# Reading a minibinder's interface with a flavin reductase domain

The binder covers a surface where a helix lies beside beta strands, forming a largely hydrophobic patch bordered by acidic side chains. This target is the FAD-binding FR-type domain of a probable flavin reductase from Aliivibrio fischeri.

Target sequence: MIVDGRVSKIVLASIKNNIYKVFITVNSPIKFIAGQFVMVTINGKKCPFSIANCPTKNHEIELHIGSSNKDCSLDIIEYFVDALVEEVAIELDAPHGNAWLR

Starting minibinder, 91 residues: NKEIDALMKKLKKVMEKLRPLSKKSTFYREQKILMKLFYHILRERGLKEAEAAKKLIAEMESQPPIPGEKVDVEELEKDLDEIRKMVKALQ

This is the structural model for those sequences.
Amino acid sequence: MIVDGRVSKIVLASIKNNIYKVFITVNSPIKFIAGQFVMVTINGKKCPFSIANCPTKNHEIELHIGSSNKDCSLDIIEYFVDALVEEVAIELDAPHGNAWLR
Amino acid sequence: NKEIDALMKKLKKVMEKLRPLSKKSTFYREQKILMKLFYHILRERGLKEAEAAKKLIAEMESQPPIPGEKVDVEELEKDLDEIRKMVKALQ
């Protein structure tokens, strides 16, 4: 499902590893379960991000971004920082992944 | 707030020093992105605290760049670390 979101804040969470916590407020609630992820298109490439917040908070998406995205991590961080600073909407395709109980 | 204003002044000087270095170094490119984020954080905090701070921030953003002479990398990296510590204390 495609929803619009706006980056509400970015926090530098780890001094040593430069891990960024990106918080995104969505216009429509996203129903997800633990272990699911979101897809964001950045520079024409679909990038997966695990949803880090509790499913009970379905109006906000928390992403953790850091060294685990070696090849494009600076492009990813710059995209979210620019979205925050310029106050522009971003599109999220969510939820994705098969994390389900029988 | 005088502390926020002083920090934003320092940040503007650092961002001007980072601009040429970021074109040749992924380390300085990351620092430039991080300083853009910190400038936004300080601006938002200043806007929340006082109407006079809103006016000051708008004036600072319209000023032309202040060019540095040579970039002293050691001093720059010290300034980057100082800014990181001060912004973290404000969060």
């Amino acid at each position: 499902m495609i929803v619009d979101g706006r980056v509400s804040k970015i926090v530098l969470a780890s001094i040593k590893n430069n891990i960024y916590k990106v918080f995104i407020t969505v216009n429509s609630p996203i129903k997800f379960i633990a272990g699911q992820f979101v897809m964001v298109t950045i520079n024409g490439k679909k990038c997966p991000f695990s949803i880090a917040n509790c499913p009970t908070k379905n109006h906000e998406i928390e992403l953790h971004i850091g060294s685990s995205n070696k090849d494009c991590s600076l492009d990813i961080i710059e995209y979210f920082v620019d979205a925050l600073v310029e106050e522009v909407a971003i599109e999220l395709d969510a939820p994705h992944g098969n994390a389900w109980l029988r | 707030n005088k502390e926020i204003d002083a920090l934003m002044k320092k940040l503007k000087k650092v961002m001007e020093k980072l601009r040429p270095l970021s074109k040749k170094s992924t380390f300085y490119r990351e620092q430039k992105i991080l300083m853009k984020l910190f400038y936004h954080i300080l601006r938002e905090r200043g806007l929340k605290e006082a109407e006079a701070a809103k006016k000051l921030i708008a004036e600072m953003e319209s000023q032309p760049p202040i060019p540095g002479e040579k970039v002293d990398v050691e001093e720059l990296e010290k300034d980057l670390d100082e800014i990181r510590k001060m912004v973290k204390a404000l969060q």

All structures and binding effects described here are computed predictions, not measurements.

The binder's second helix makes the starting interface. Its Ile33, Leu34, Leu37 and His40 together cover target Ile10, Leu12, Tyr20, Ile77, Val81, Leu84 and Val85. Binder Arg29 forms salt bridges with target Asp75 and Glu78, Lys36 pairs with target Asp82, and Glu30 hydrogen-bonds to target Asn18 and Tyr20. Each variant makes one swap in the incumbent, the best design so far, and is judged against it.

## The fourth helix, beside the interface

With R84T, the binder is predicted to bind less tightly. Neither Arg84 nor the threonine keeps a stable contact with the target, so contacts do not explain the loss.

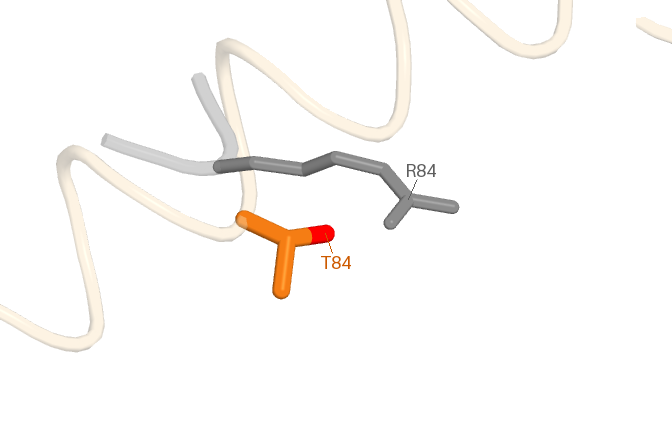
R84T, with the old binder overlaid on the new pose, the old side chain gray and the new orange; target residues, blue in close-ups, are too distant to draw here. The close-ups each come from a single predicted structure, whose polar contacts are dashed; a bond that most other predictions lack is treated as absent in the text.

Introduced at the same position, R84P also impairs predicted binding. Proline makes no lasting contact either. Elsewhere, binder Lys36 leaves target Val81 and Val85 and gains a salt bridge to Glu78. Both swaps remove a positive charge and suit a helix less well than arginine, and either change might matter.

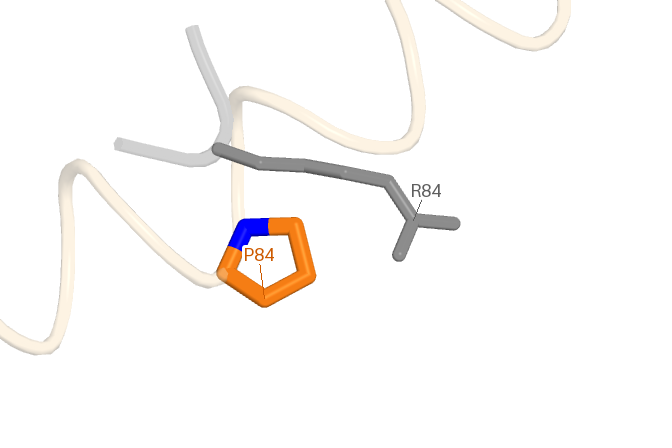
R84P, with the old binder overlaid on the new pose and no target residue near enough to draw.

## The middle of the second helix

K36F is computed to be unfavorable. Binder Lys36 lies against target Val81 and Val85 while its charged tip pairs with Asp82. Phenylalanine keeps the valine contacts but cannot form the salt bridge. The binder also shifts, and its Leu34 loses target Leu12 and Tyr20.

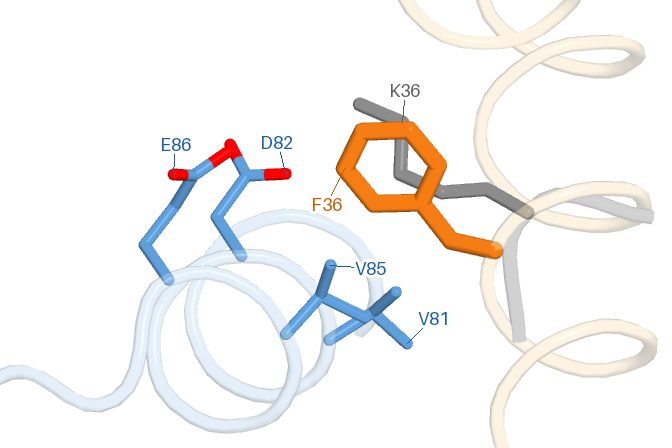
K36F with target Val81, Asp82, Val85 and Glu86.

With K36Y, the modelled binder again holds less tightly. Tyrosine touches target Val81, Asp82 and Val85 and hydrogen-bonds to Glu86, but the binder moves and its Leu34 loses the same partners. The two rings suggest that packing here, even with a hydrogen bond, does not replace the charge pair.

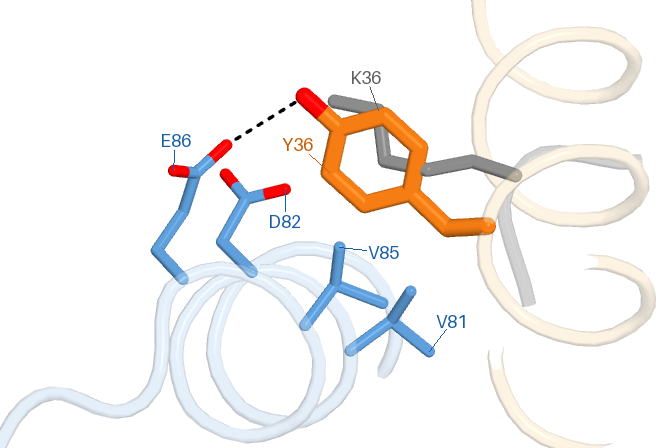
K36Y with target Val81, Asp82, Val85 and Glu86.

When introduced into the starting binder, F38A improves predicted binding and becomes the incumbent. Phe38 only grazes target Leu12, and alanine has no stable contact. Binder Thr26 and Arg29 gain hydrogen bonds to the backbone of target Asn69 and Asp71, respectively, while Lys36 loses target Val85. Removing a bulky, little-used ring may let the helix settle differently.

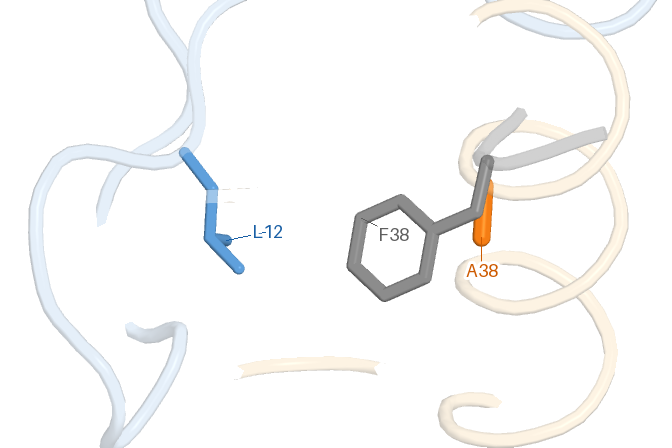
F38A with target Leu12.

H40N is predicted to be unfavorable. Both histidine and asparagine rest against target Leu84 and Val85, so the contacts give no clear explanation. The smaller, polar amide may cover these hydrophobic side chains less well.

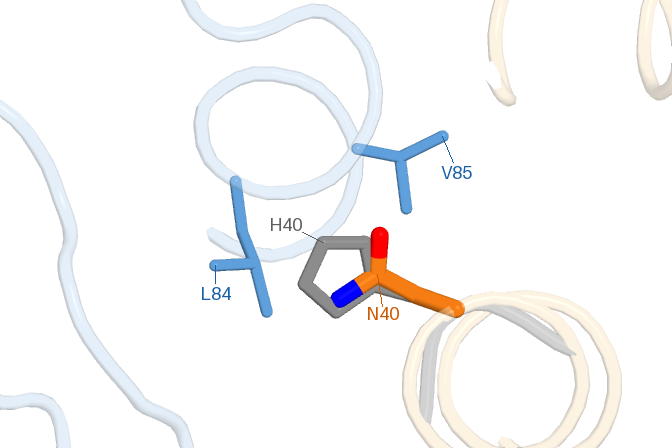
H40N with target Leu84 and Val85.

## Charges around the rim

With R84E, the binder is expected to bind less tightly. In this incumbent, Arg84 brushes target Ile15 and Asn17, and glutamate loses even that. All three replacements remove the positive charge, so a longer-range attraction to the acidic target is a plausible common factor.

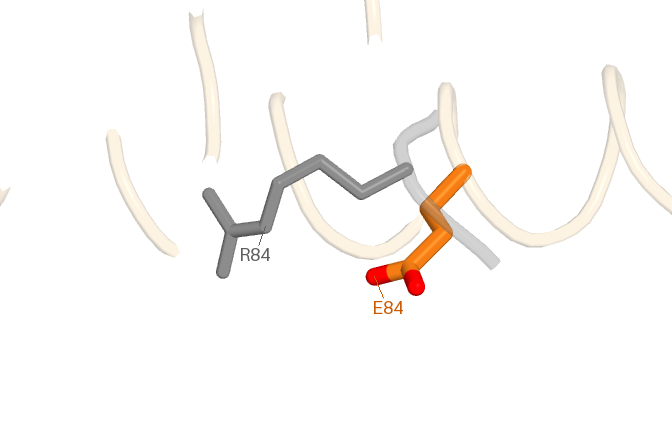
R84E, with the old binder overlaid on the new pose and no target residue within drawing range.

Placed in the incumbent, K88N has essentially no effect on predicted binding and is not kept. Binder Lys88's hydrogen bond to the backbone of target Leu12 disappears. The binder repositions, however, and its Glu30 gains contact with target Ile15 and a salt bridge to Lys70, which may compensate.

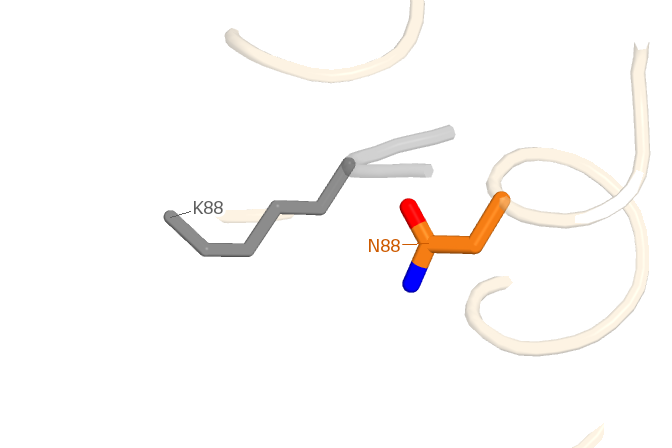
K88N, with the old binder overlaid on the new pose and no target residue close enough to show.

R43Y is unfavorable in the prediction. Binder Arg43 forms a salt bridge with target Glu87, whereas tyrosine finds no lasting partner. The backbone hydrogen bonds to target Asn69 and Asp71 also go. As at binder position 36, losing a charge pair probably contributes.

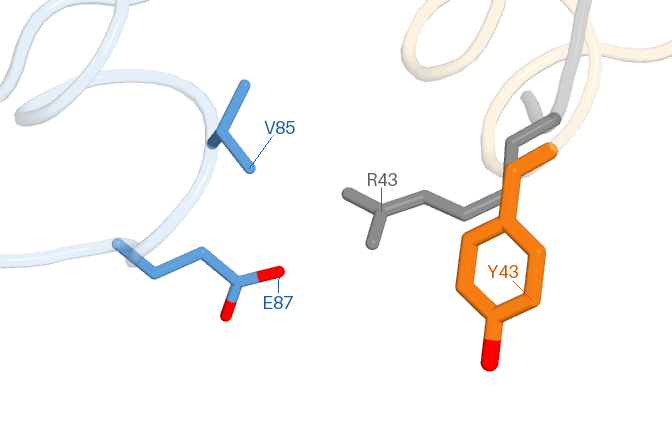
R43Y with target Val85 and Glu87.

## Around target Tyr20 and Leu74

With E30D, the binder is predicted to bind far less tightly. In the incumbent, Glu30 hydrogen-bonds to target Tyr20 and Ser67 and leans on Leu74. Aspartate, one methylene shorter, only skims target Asn18, Tyr20 and Leu74, and the binder shifts. Since the charge is unchanged, reach seems to matter in this incumbent's pose.

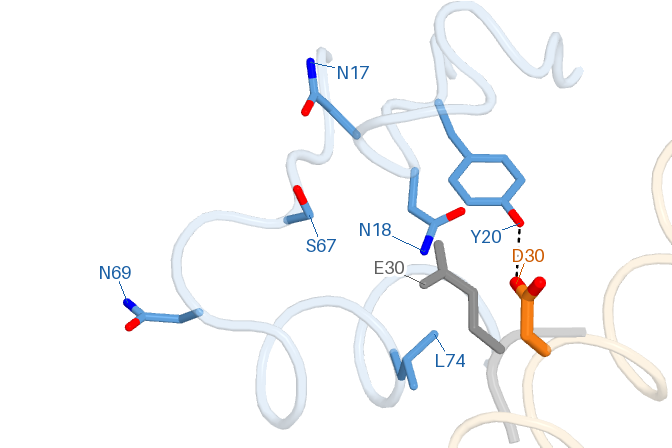
E30D with target Asn17, Asn18, Tyr20, Ser67, Asn69 and Leu74.

Introducing I33Y greatly impairs modelled binding. Binder Ile33 nestles against target Leu74, Glu78 and Val81. Tyrosine keeps Leu74 but trades the other two for Tyr20 and Ile77 as the pose changes. The ring is probably too large for the space isoleucine fills.

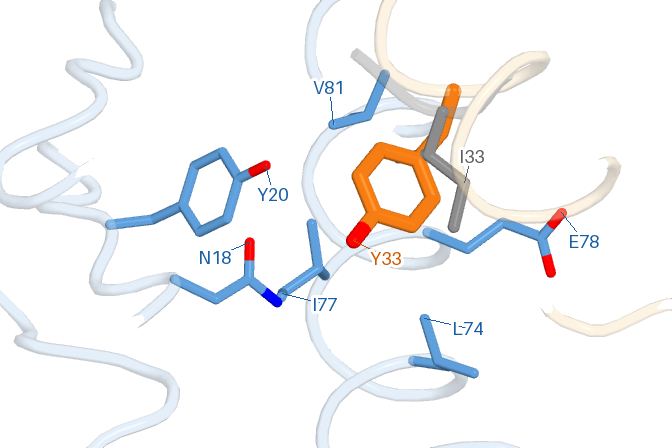
I33Y with target Asn18, Tyr20, Leu74, Ile77, Glu78 and Val81.

I33V is computed to be strongly unfavorable. Valine retains target Glu78 and Val81 but, one carbon smaller, no longer reaches Leu74. Both swaps at this position also lose the bonds to target Asn69 and Asp71. Large losses with both a bigger and a smaller side chain suggest a close fit.

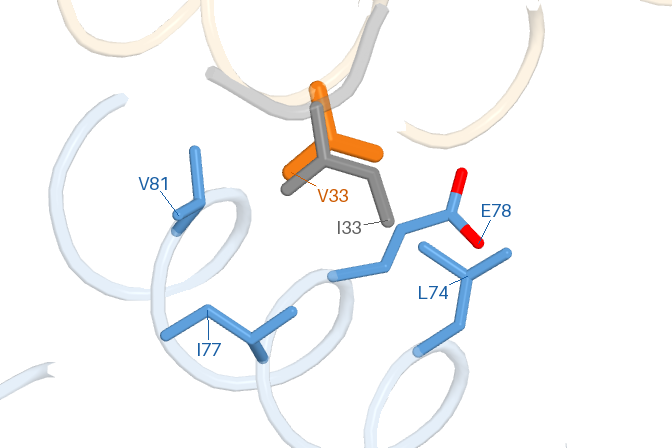
I33V with target Leu74, Ile77, Glu78 and Val81.

## The first helix, behind the interface

With M15P, the binder is predicted to bind far more tightly, and this variant, still carrying F38A, becomes the incumbent. Neither Met15 nor Pro15 has a stable target contact. Elsewhere, binder Leu37 gains target Tyr20, binder Tyr39 meets target Val85, and binder Arg43 hydrogen-bonds to that valine's backbone. The bonds to target Asn69 and Asp71 vanish, so they appear dispensable.

Proline lacks a backbone amide hydrogen and often bends or breaks helices. It may reshape the first helix and thereby alter how the second meets the target, though the contacts do not establish this.

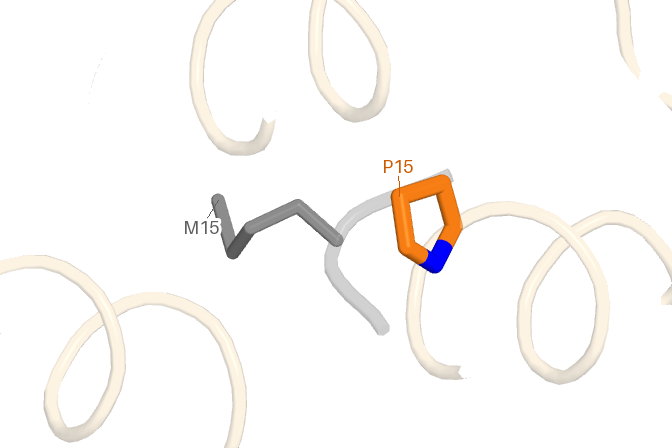
M15P, with no target residue near enough to draw.

## Along the target's strands and helix ends

In the new incumbent, H40R leaves predicted binding about the same and is not carried forward. Arginine keeps histidine's contact with target Leu84, although binder Arg43 loses its backbone bond to target Val85. Taken with H40N, this suggests that enough bulk matters more here than a ring.

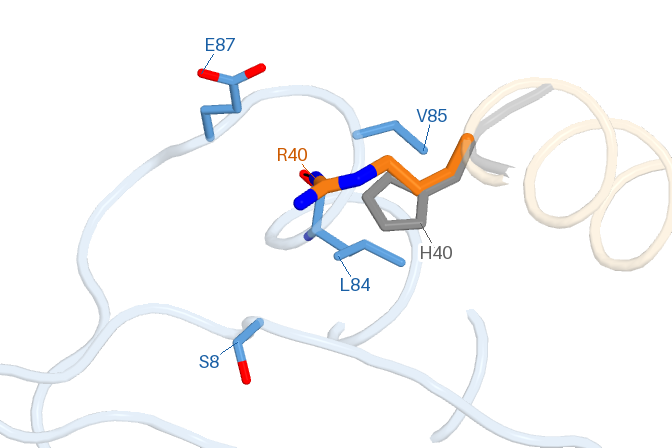
H40R with target Ser8, Leu84, Val85 and Glu87.

Q91D is roughly neutral in the prediction, so the incumbent stays. The binder's terminal Gln91 hydrogen-bonds to the backbone of target Ile10 and Leu12 and rests on Val11, while aspartate only brushes all three. Bonds made by a potentially mobile chain end may be worth little.

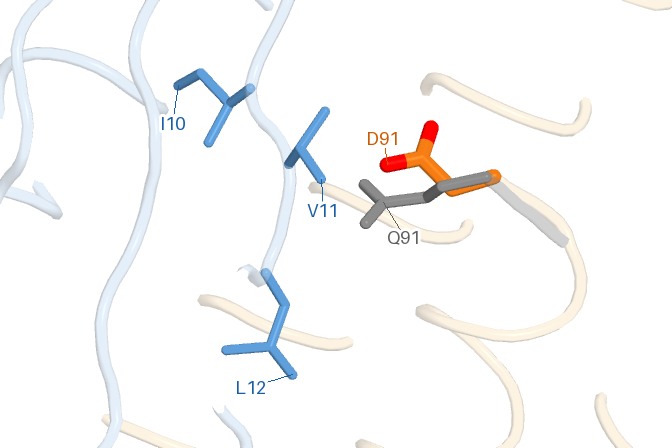
Q91D with target Ile10, Val11 and Leu12.

With E30K, the binder is expected to bind about as tightly, and the swap is not kept. In this incumbent, Glu30 only grazes target Asn18 and Leu74, and lysine finds a hydrogen bond to target Asn69. The contrast with E30D probably reflects the changed background, as glutamate no longer has its earlier hydrogen bonds to lose. Lysine's length may also help.

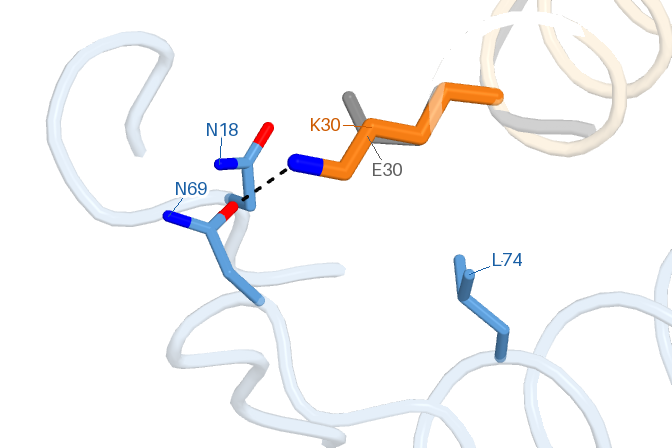
E30K with target Asn18, Asn69 and Leu74.

When introduced into this binder, L37Y impairs predicted binding. Leu37 sits against target Ile10 and Tyr20. Tyrosine keeps Ile10 and hydrogen-bonds to its backbone, but loses Tyr20. Binder Gln91 also loses its own bond to target Ile10, and binder Lys36 leaves target Val81. The new hydrogen bond apparently does not repay these losses.

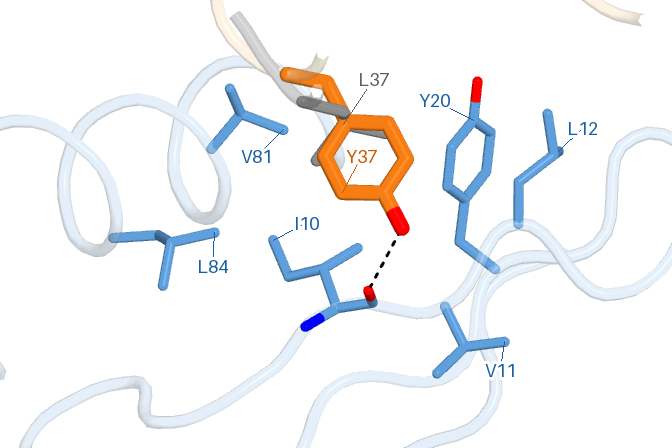
L37Y with target Ile10, Val11, Leu12, Tyr20, Val81 and Leu84.

## The whole interface

The best design combines M15P and F38A and is predicted to bind far better than the start, although neither new residue holds a stable contact with the target.

Final sequence: NKEIDALMKKLKKVPEKLRPLSKKSTFYREQKILMKLAYHILRERGLKEAEAAKKLIAEMESQPPIPGEKVDVEELEKDLDEIRKMVKALQ

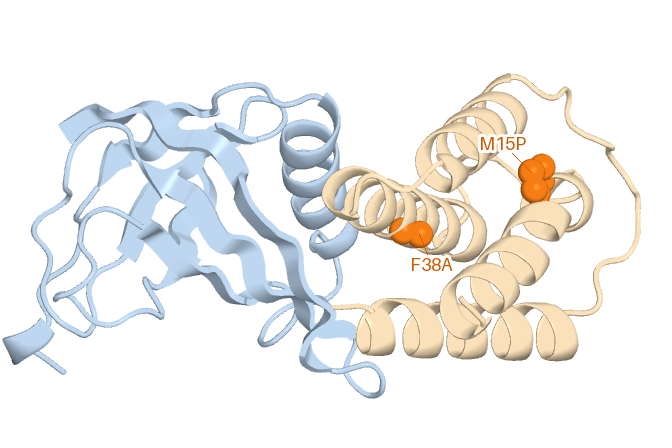
The final complex, with the target pale blue, the binder pale orange and the M15P and F38A side chains as orange spheres.

The predictions favor a binder whose second helix lays closely fitted aliphatic side chains on the hydrophobic patch: Ile33 against target Tyr20, Ile77 and Glu78, and Leu37 against target Ile10 and Tyr20. Around them, they favor positive side chains facing acids, with binder Lys36 at target Asp82 and binder Arg43 beside target Glu87. Binder Arg29, though never swapped, follows that pattern with target Asp75 and Glu78. Binder position 40 suits a sizeable side chain, histidine or arginine, over target Leu84. On the fourth helix, Arg84 outperforms every replacement tried and ends up against target Leu12 and Ile15.

The predictions disfavor the aromatic swaps tried at binder positions 33, 36, 37 and 43, shortening Ile33, and shortening Glu30 while it holds hydrogen bonds. Binder positions 88 and 91 each tolerate the swap tried. Behind the contact surface, the predictions favor a small residue at 38 and, in this scaffold, proline at 15, probably for how they position the residues that do touch the target.